Target, the arsenical resistance operon repressor ArsD from Exiguobacterium: MKLEVFEPAMCCPTGLCGPSIDPELTRIATVHYVLKQRGFDVARYNLASEPNRFVENAHVQAEIAKGLDTLPLTVIDGTIVKRGAYLTNDEIAELTGLPVTAFAKQDGEKPKVRITLKK

Starting nanobody, numbered sequentially along its chain: QVQLQESGGGLVQAGGSLRLSCAASGHTRLIATMGWFRQAPGKEREFVGAIRRPKSTTSYADSVKDRFTISRDNAKNTVYLEMNNLKPEDTAVYYCAAKNSWDTDGLTEESANYWGQGTQVTVSS

Structure prediction before any mutation:
Amino acid sequence: MKLEVFEPAMCCPTGLCGPSIDPELTRIATVHYVLKQRGFDVARYNLASEPNRFVENAHVQAEIAKGLDTLPLTVIDGTIVKRGAYLTNDEIAELTGLPVTAFAKQDGEKPKVRITLKK
Amino acid sequence: QVQLQESGGGLVQAGGSLRLSCAASGHTRLIATMGWFRQAPGKEREFVGAIRRPKSTTSYADSVKDRFTISRDNAKNTVYLEMNNLKPEDTAVYYCAAKNSWDTDGLTEESANYWGQGTQVTVSS
């Protein structure tokens, strides 16, 4: 399963890049971290940084032609599943088969320092 | 590449009940919403009802509300349309439809990615 997110040019990957926090971008950063740690093939592409990714995908290019407000786009195994917003944690859990609690808020924990018994 | 196959259509008397099934096969993991449309002779195809993931939320056209019930068996990748208190005006070809878009709650002819071939329901008076 390959999950690709195509994000607008002004999108900050963590939601922490300005004077205000964007909780949705912080949530998505956590989700992508958890999915990557669980072995899922996940990627985020920013229109400013990776414009070639947007034009190489014919379905993504067709959606952008309708307007940039169709971003963010979520693509799973080549199929566009979400337009104009990120998937919710419930939706990601349903699509991945993981429990929704796997994406629980990490306010008191850094994802990288989450100690497991899998050493 | 999803295939939808309806079954359960037939002839039933007014006031009777009928249950339609729509079995989905292929790459069904991405299906967000499944539902039913119907087309009576000489009329445009109209929405009947739908069930969506993740929480199996249902919606219905006003004309069938309280008479029709949609349910899903996830183990069989099958959606059911339980039709009760059938009326002659329910006579139509019933189509199963599905979409893999998670960005809206609604299922429309425009948003549907996959269609079944249809099953005839005939309600005699």

The site spans target strand residues Ile76 and Thr79 to Arg83, helix residues Asp90, Glu91, Glu94 and Leu95, and loop residues Met1 and Leu87. The binder's CDR1 faces the strands, CDR2 faces the acidic helix, and CDR3 reaches both. All structures and binding outcomes here are computed predictions, not measurements. Mutations are always in the binder.

## Mutant 1

What is your call on Arg29 to Asn, Asp105 to Pro and Gly106 to Thr?

Result: Keep them; predicted binding improves. Asn29 grazes only target Leu95, positions 105 and 106 make no lasting contact, and binder Arg52 loses its salt bridge to target Glu91. The contacts do not explain the gain.

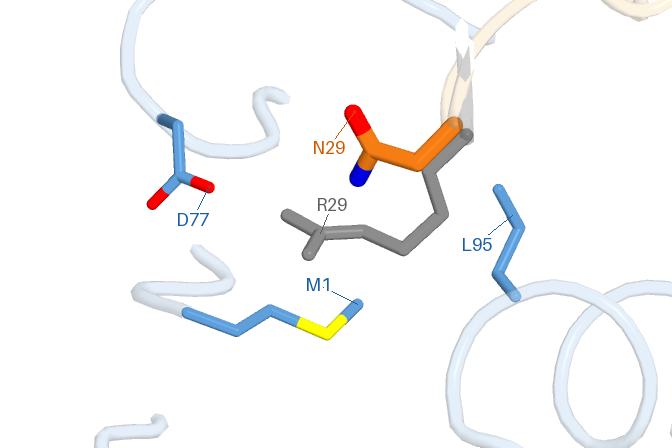
Arg29 to Asn near Met1, Asp77 and Leu95, with the old side chain gray, the new orange and target residues blue. In every panel, a dashed line is a polar contact in that particular model; the text follows the consensus of the predictions, so the two can differ.

## Mutant 2

If we swap Leu30 to Phe and Arg53 to Gly, does the binder hold differently?

Result: Yes, its predicted hold is far weaker, with no reliable placement. Leu30 rested on target Ile76, Thr79 and Val81, while Arg53 formed a salt bridge and backbone hydrogen bond with target Glu94. Glycine has no side chain for either.

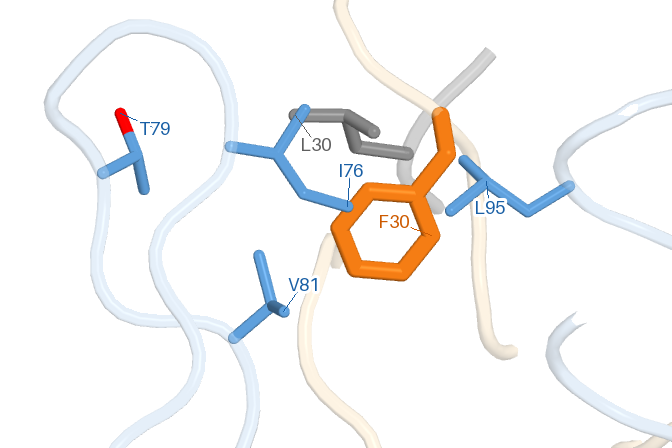
Leu30 to Phe near target Ile76, Thr79, Val81 and Leu95.

## Mutant 3

Would Asn29 to Arg and Arg52 to Tyr help or hurt?

Result: Help, the prediction says, so both stay. The restored Arg29 only brushes the target. Tyr52 lies against target Glu91 and hydrogen-bonds to it, where arginine had no stable contact, making it the likelier contributor.

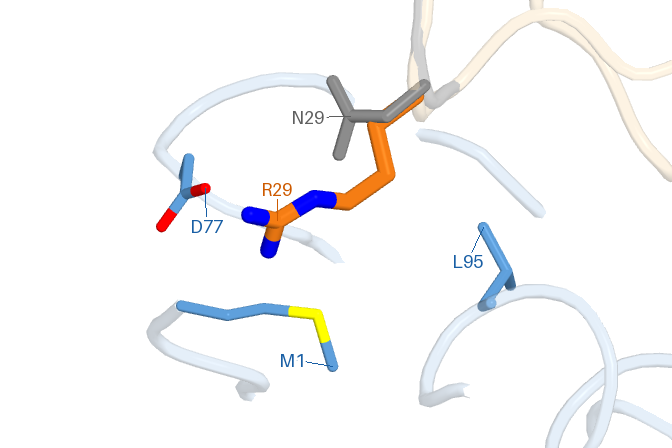
Asn29 to Arg near target Met1, Asp77 and Leu95.

## Mutant 4

Could Leu30 to His, Tyr52 to Asn and Arg53 to His weaken the interaction?

Result: Yes, predicted binding falls sharply. His30 hydrogen-bonds to target Ile76's backbone but leaves Thr79 and Val81. The shorter Asn52 loses target Glu91, and His53 touches target Glu94 without the salt bridge or hydrogen bond.

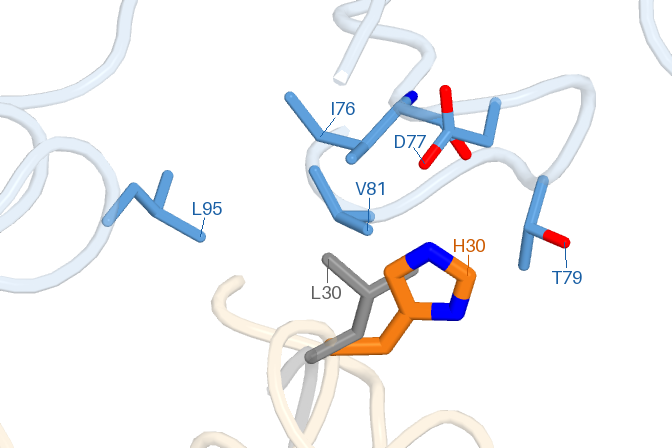
Leu30 to His near target Ile76, Thr79 and Val81.

## Mutant 5

Keep or cut Asn100 to Val, Ser101 to Leu and Asp103 to Tyr?

Result: Cut; predicted binding is far worse. Val100 changes little, and Leu101 adds packing on target Ile80, Val81 and Arg83. Tyr103 leans on target Lys82, giving up aspartate's salt bridge and backbone hydrogen bond with Arg83. That loss may outweigh the added packing.

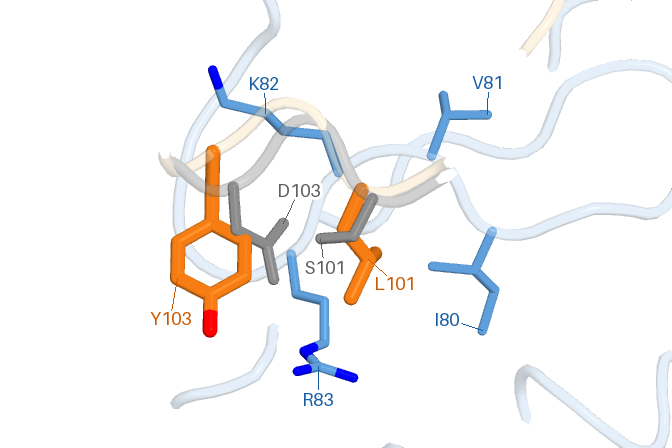
Asp103 to Tyr and Ser101 to Leu near target Ile80, Val81, Lys82 and Arg83.

## Mutant 6

With Arg29 to Gln, Leu30 to Tyr and Ser101 to Lys, does the hold change?

Result: Yes, it is predicted to be far weaker, and no trustworthy arrangement emerges. Tyrosine may fit leucine's spot poorly, and Lys101 could bring positive charge near target Arg83.

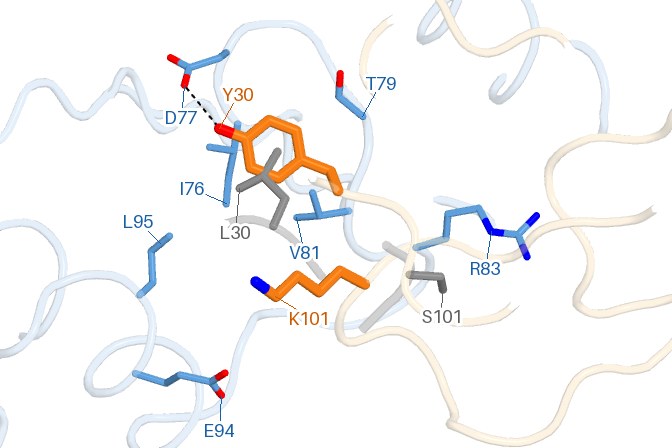
Leu30 to Tyr and Ser101 to Lys near target Ile76, Thr79, Val81 and Arg83.

## Mutant 7

Would Tyr52 to Val and Asp103 to Gly help or hurt?

Result: Hurt, by prediction. Val52 loses target Glu91. Gly103's backbone hydrogen-bonds to that glutamate, but the salt bridge to target Arg83 disappears. A new hydrogen bond from binder Ser101 to Arg83 apparently does not compensate.

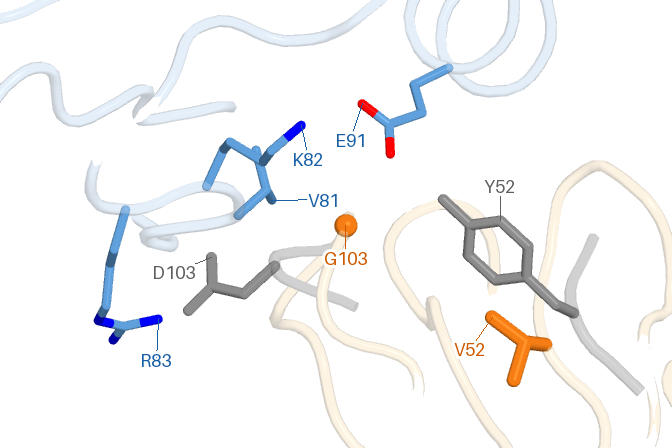
Asp103 to Gly and Tyr52 to Val near target Arg83 and Glu91.

## Mutant 8

Could Tyr52 to Phe, Pro54 to Lys and Asn100 to Leu weaken binding?

Result: Yes, greatly, in a prediction that finds no dependable docking position. Phe52 lacks the hydroxyl for bonding to target Glu91, and a long lysine replaces the compact proline against the target helix. Which change matters most is unclear.

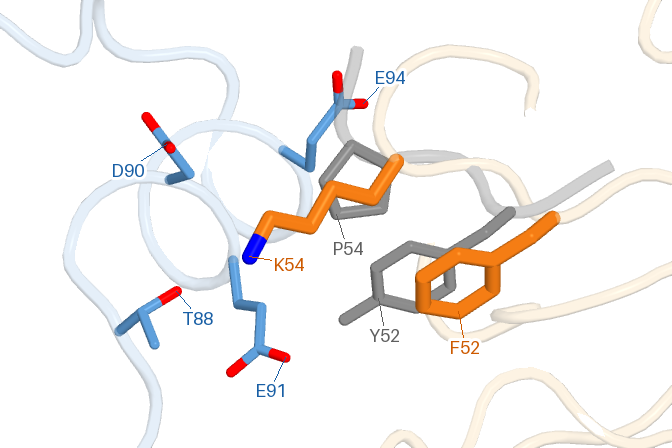
Pro54 to Lys and Tyr52 to Phe near target Asp90, Glu91 and Glu94.

## Mutant 9

What is your call on Arg53 to Asn and Asn100 to Lys?

Result: Cut; computed binding drops steeply. Neutral Asn53 touches target Glu94 but loses both polar links, while Lys100 settles on target Thr79. Binder Tyr52 also loses its hydrogen bond to target Glu91.

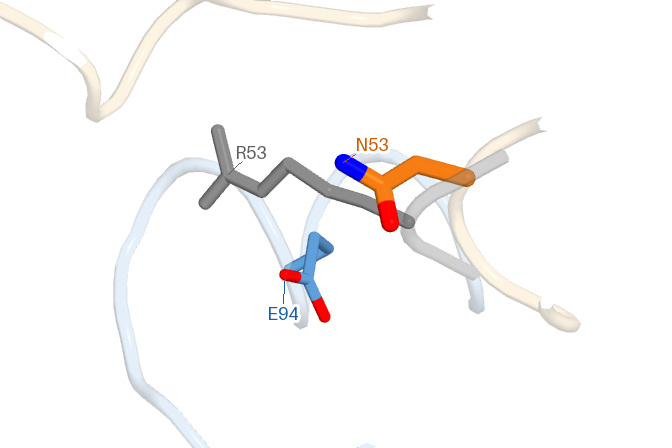
Arg53 to Asn beside target Glu94.

## Mutant 10

If we swap Arg29 to Leu, Tyr52 to His and Trp102 to Phe, does the hold change?

Result: Yes, the modelled hold is far weaker. Leu29 remains peripheral, and His52 loses target Glu91. Phe102 keeps the backbone pairing with target Val81 and most of tryptophan's packing, but loses target Glu94 and the hydrogen bond with Lys82.

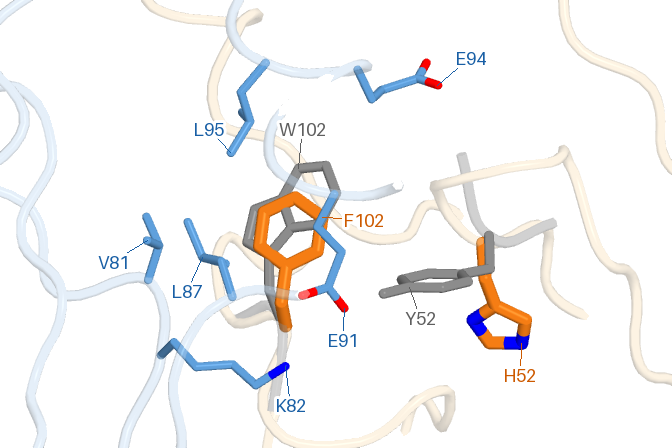
Trp102 to Phe and Tyr52 to His near target Val81, Leu87, Glu91, Glu94 and Leu95.

## Mutant 11

Would Pro54 to Ala, Asn100 to Thr and Asn113 to Asp help or hurt?

Result: Neither; predicted binding is about level, and the mutations are not kept. Ala54 loses target Glu94 but retains Asp90 and Glu91. Thr100 hardly meets the target, and Asp113 has no stable contact.

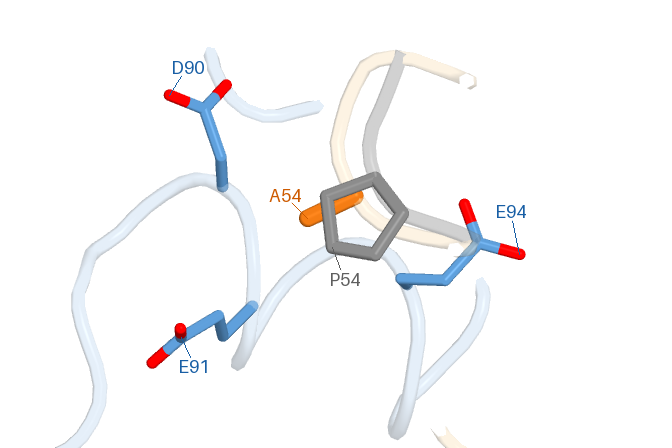
Pro54 to Ala near target Asp90, Glu91 and Glu94.

## Mutant 12

Could Arg29 to Glu and Leu30 to Phe weaken the interaction?

Result: Yes, the predicted loss is large. Phe30 contacts target Ile76 and Asp77 but leaves Thr79 and Val81, suggesting that a ring fits poorly. Glu29 may also be unwelcome near the target's acidic Asp77.

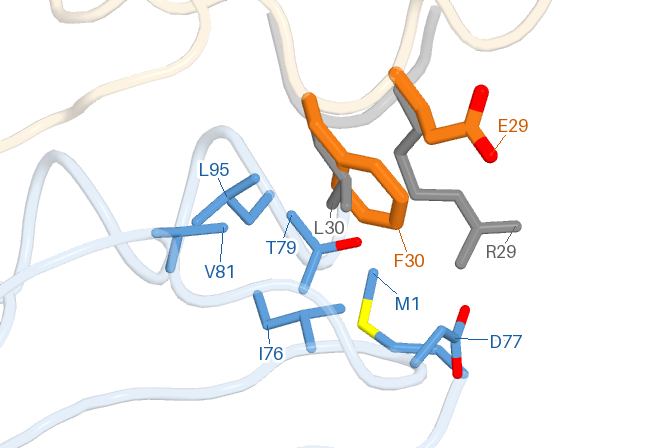
Leu30 to Phe and Arg29 to Glu near target Ile76, Asp77, Thr79 and Val81.

## Mutant 13

Keep or cut Arg29 to Gly and Leu30 to Tyr?

Result: Cut; predicted binding worsens. Gly29 sheds only light contacts. Tyr30 gains a hydrogen bond to target Asp77 but, like phenylalanine and histidine, misses Thr79 and Val81. Leucine's branched shape seems better suited to this patch.

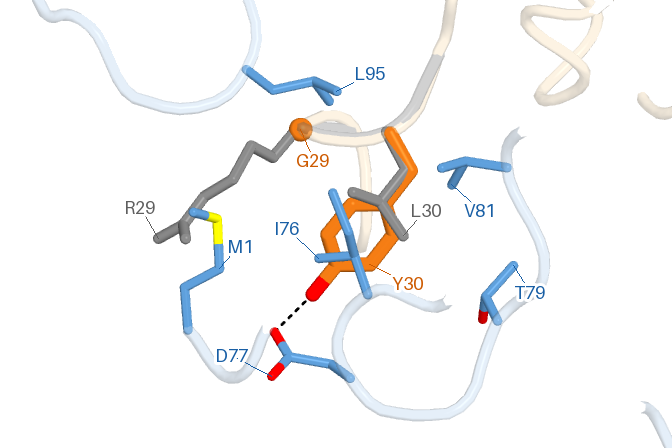
Leu30 to Tyr and Arg29 to Gly near target Ile76, Asp77, Thr79 and Val81.

## Mutant 14

With Pro54 to Val, Asn100 to Thr and Ser111 to Asp, does the binder hold differently?

Result: Yes, it is predicted to hold better, and all three join the best design so far. Val54 rests on target Asp90 and Glu91 but loses Glu94, Thr100 still only skims the strand, and Asp111 makes no lasting contact. No new contact explains the improvement.

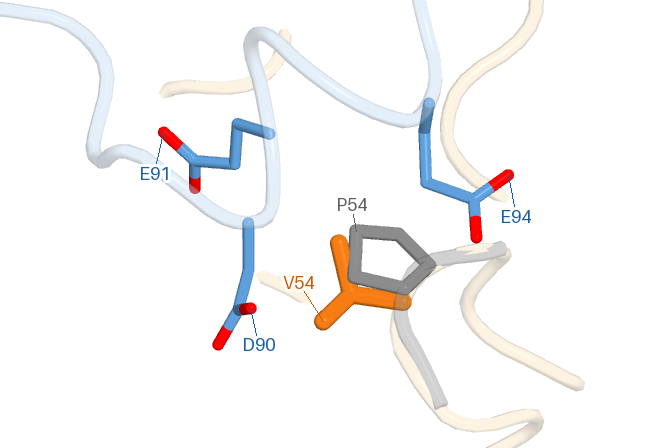
Pro54 to Val near target Asp90, Glu91 and Glu94.

## Mutant 15

Would Tyr52 to Arg, Ser56 to Gly and Asp111 to Glu help or hurt?

Result: Hurt, the prediction says. Despite its complementary charge, Arg52 only grazes target Glu91, where tyrosine made a hydrogen bond. Positions 56 and 111 have no stable contacts before or after, so position 52 is the likeliest cause.

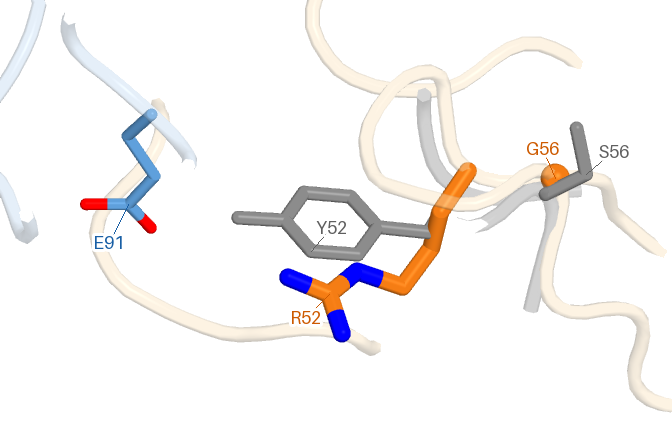
Tyr52 to Arg and Ser56 to Gly, with target Glu91.

## Mutant 16

Could Arg53 to His and Thr100 to Ile weaken binding?

Result: Yes, predicted binding declines. His53 again loses both polar links to target Glu94. Ile100 gains packing on target Thr79, and binder Arg72 forms a salt bridge to Glu94, but these apparently fall short.

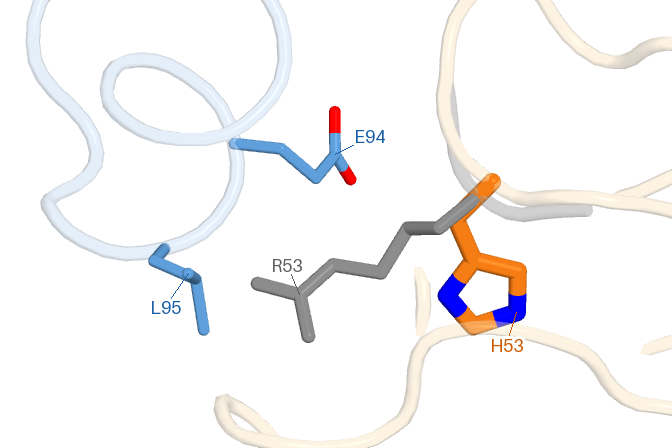
Arg53 to His near target Glu94 and Leu95.

## The final design

Mutant 14 is the best overall, with a confidently modelled interface and far better predicted binding than the start. It carries Tyr52, Val54, Thr100, Pro105, Thr106 and Asp111.

Final sequence: QVQLQESGGGLVQAGGSLRLSCAASGHTRLIATMGWFRQAPGKEREFVGAIYRVKSTTSYADSVKDRFTISRDNAKNTVYLEMNNLKPEDTAVYYCAAKTSWDTPTLTEEDANYWGQGTQVTVSS

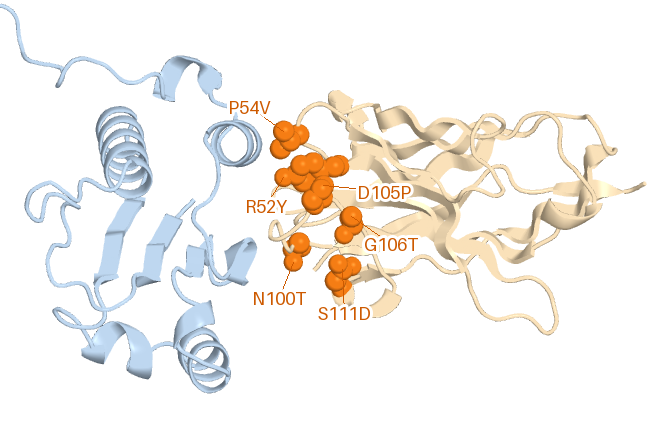
The final complex, with the target pale blue, the binder pale orange and side chains that differ from the start as orange spheres.

## What this target wants

The predictions favor a hydrophobic core flanked by polar partners. Binder Trp102 pairs its backbone with target Val81 and lays its large ring between strand and helix, while Leu30 covers target Ile76, Thr79 and Val81.

Around that core, they favor positive Arg53 for target Glu94, negative Asp103 for target Arg83, and Tyr52's hydroxyl for target Glu91. Compact, nonpolar side chains suit binder position 54.

They disfavor rings at binder position 30, losing either salt bridge, and replacing Tyr52 or Trp102, even when new contacts appear elsewhere. Every mutant combines several mutations, so these preferences are inferences, and the Trp102 preference rests on a single substitution.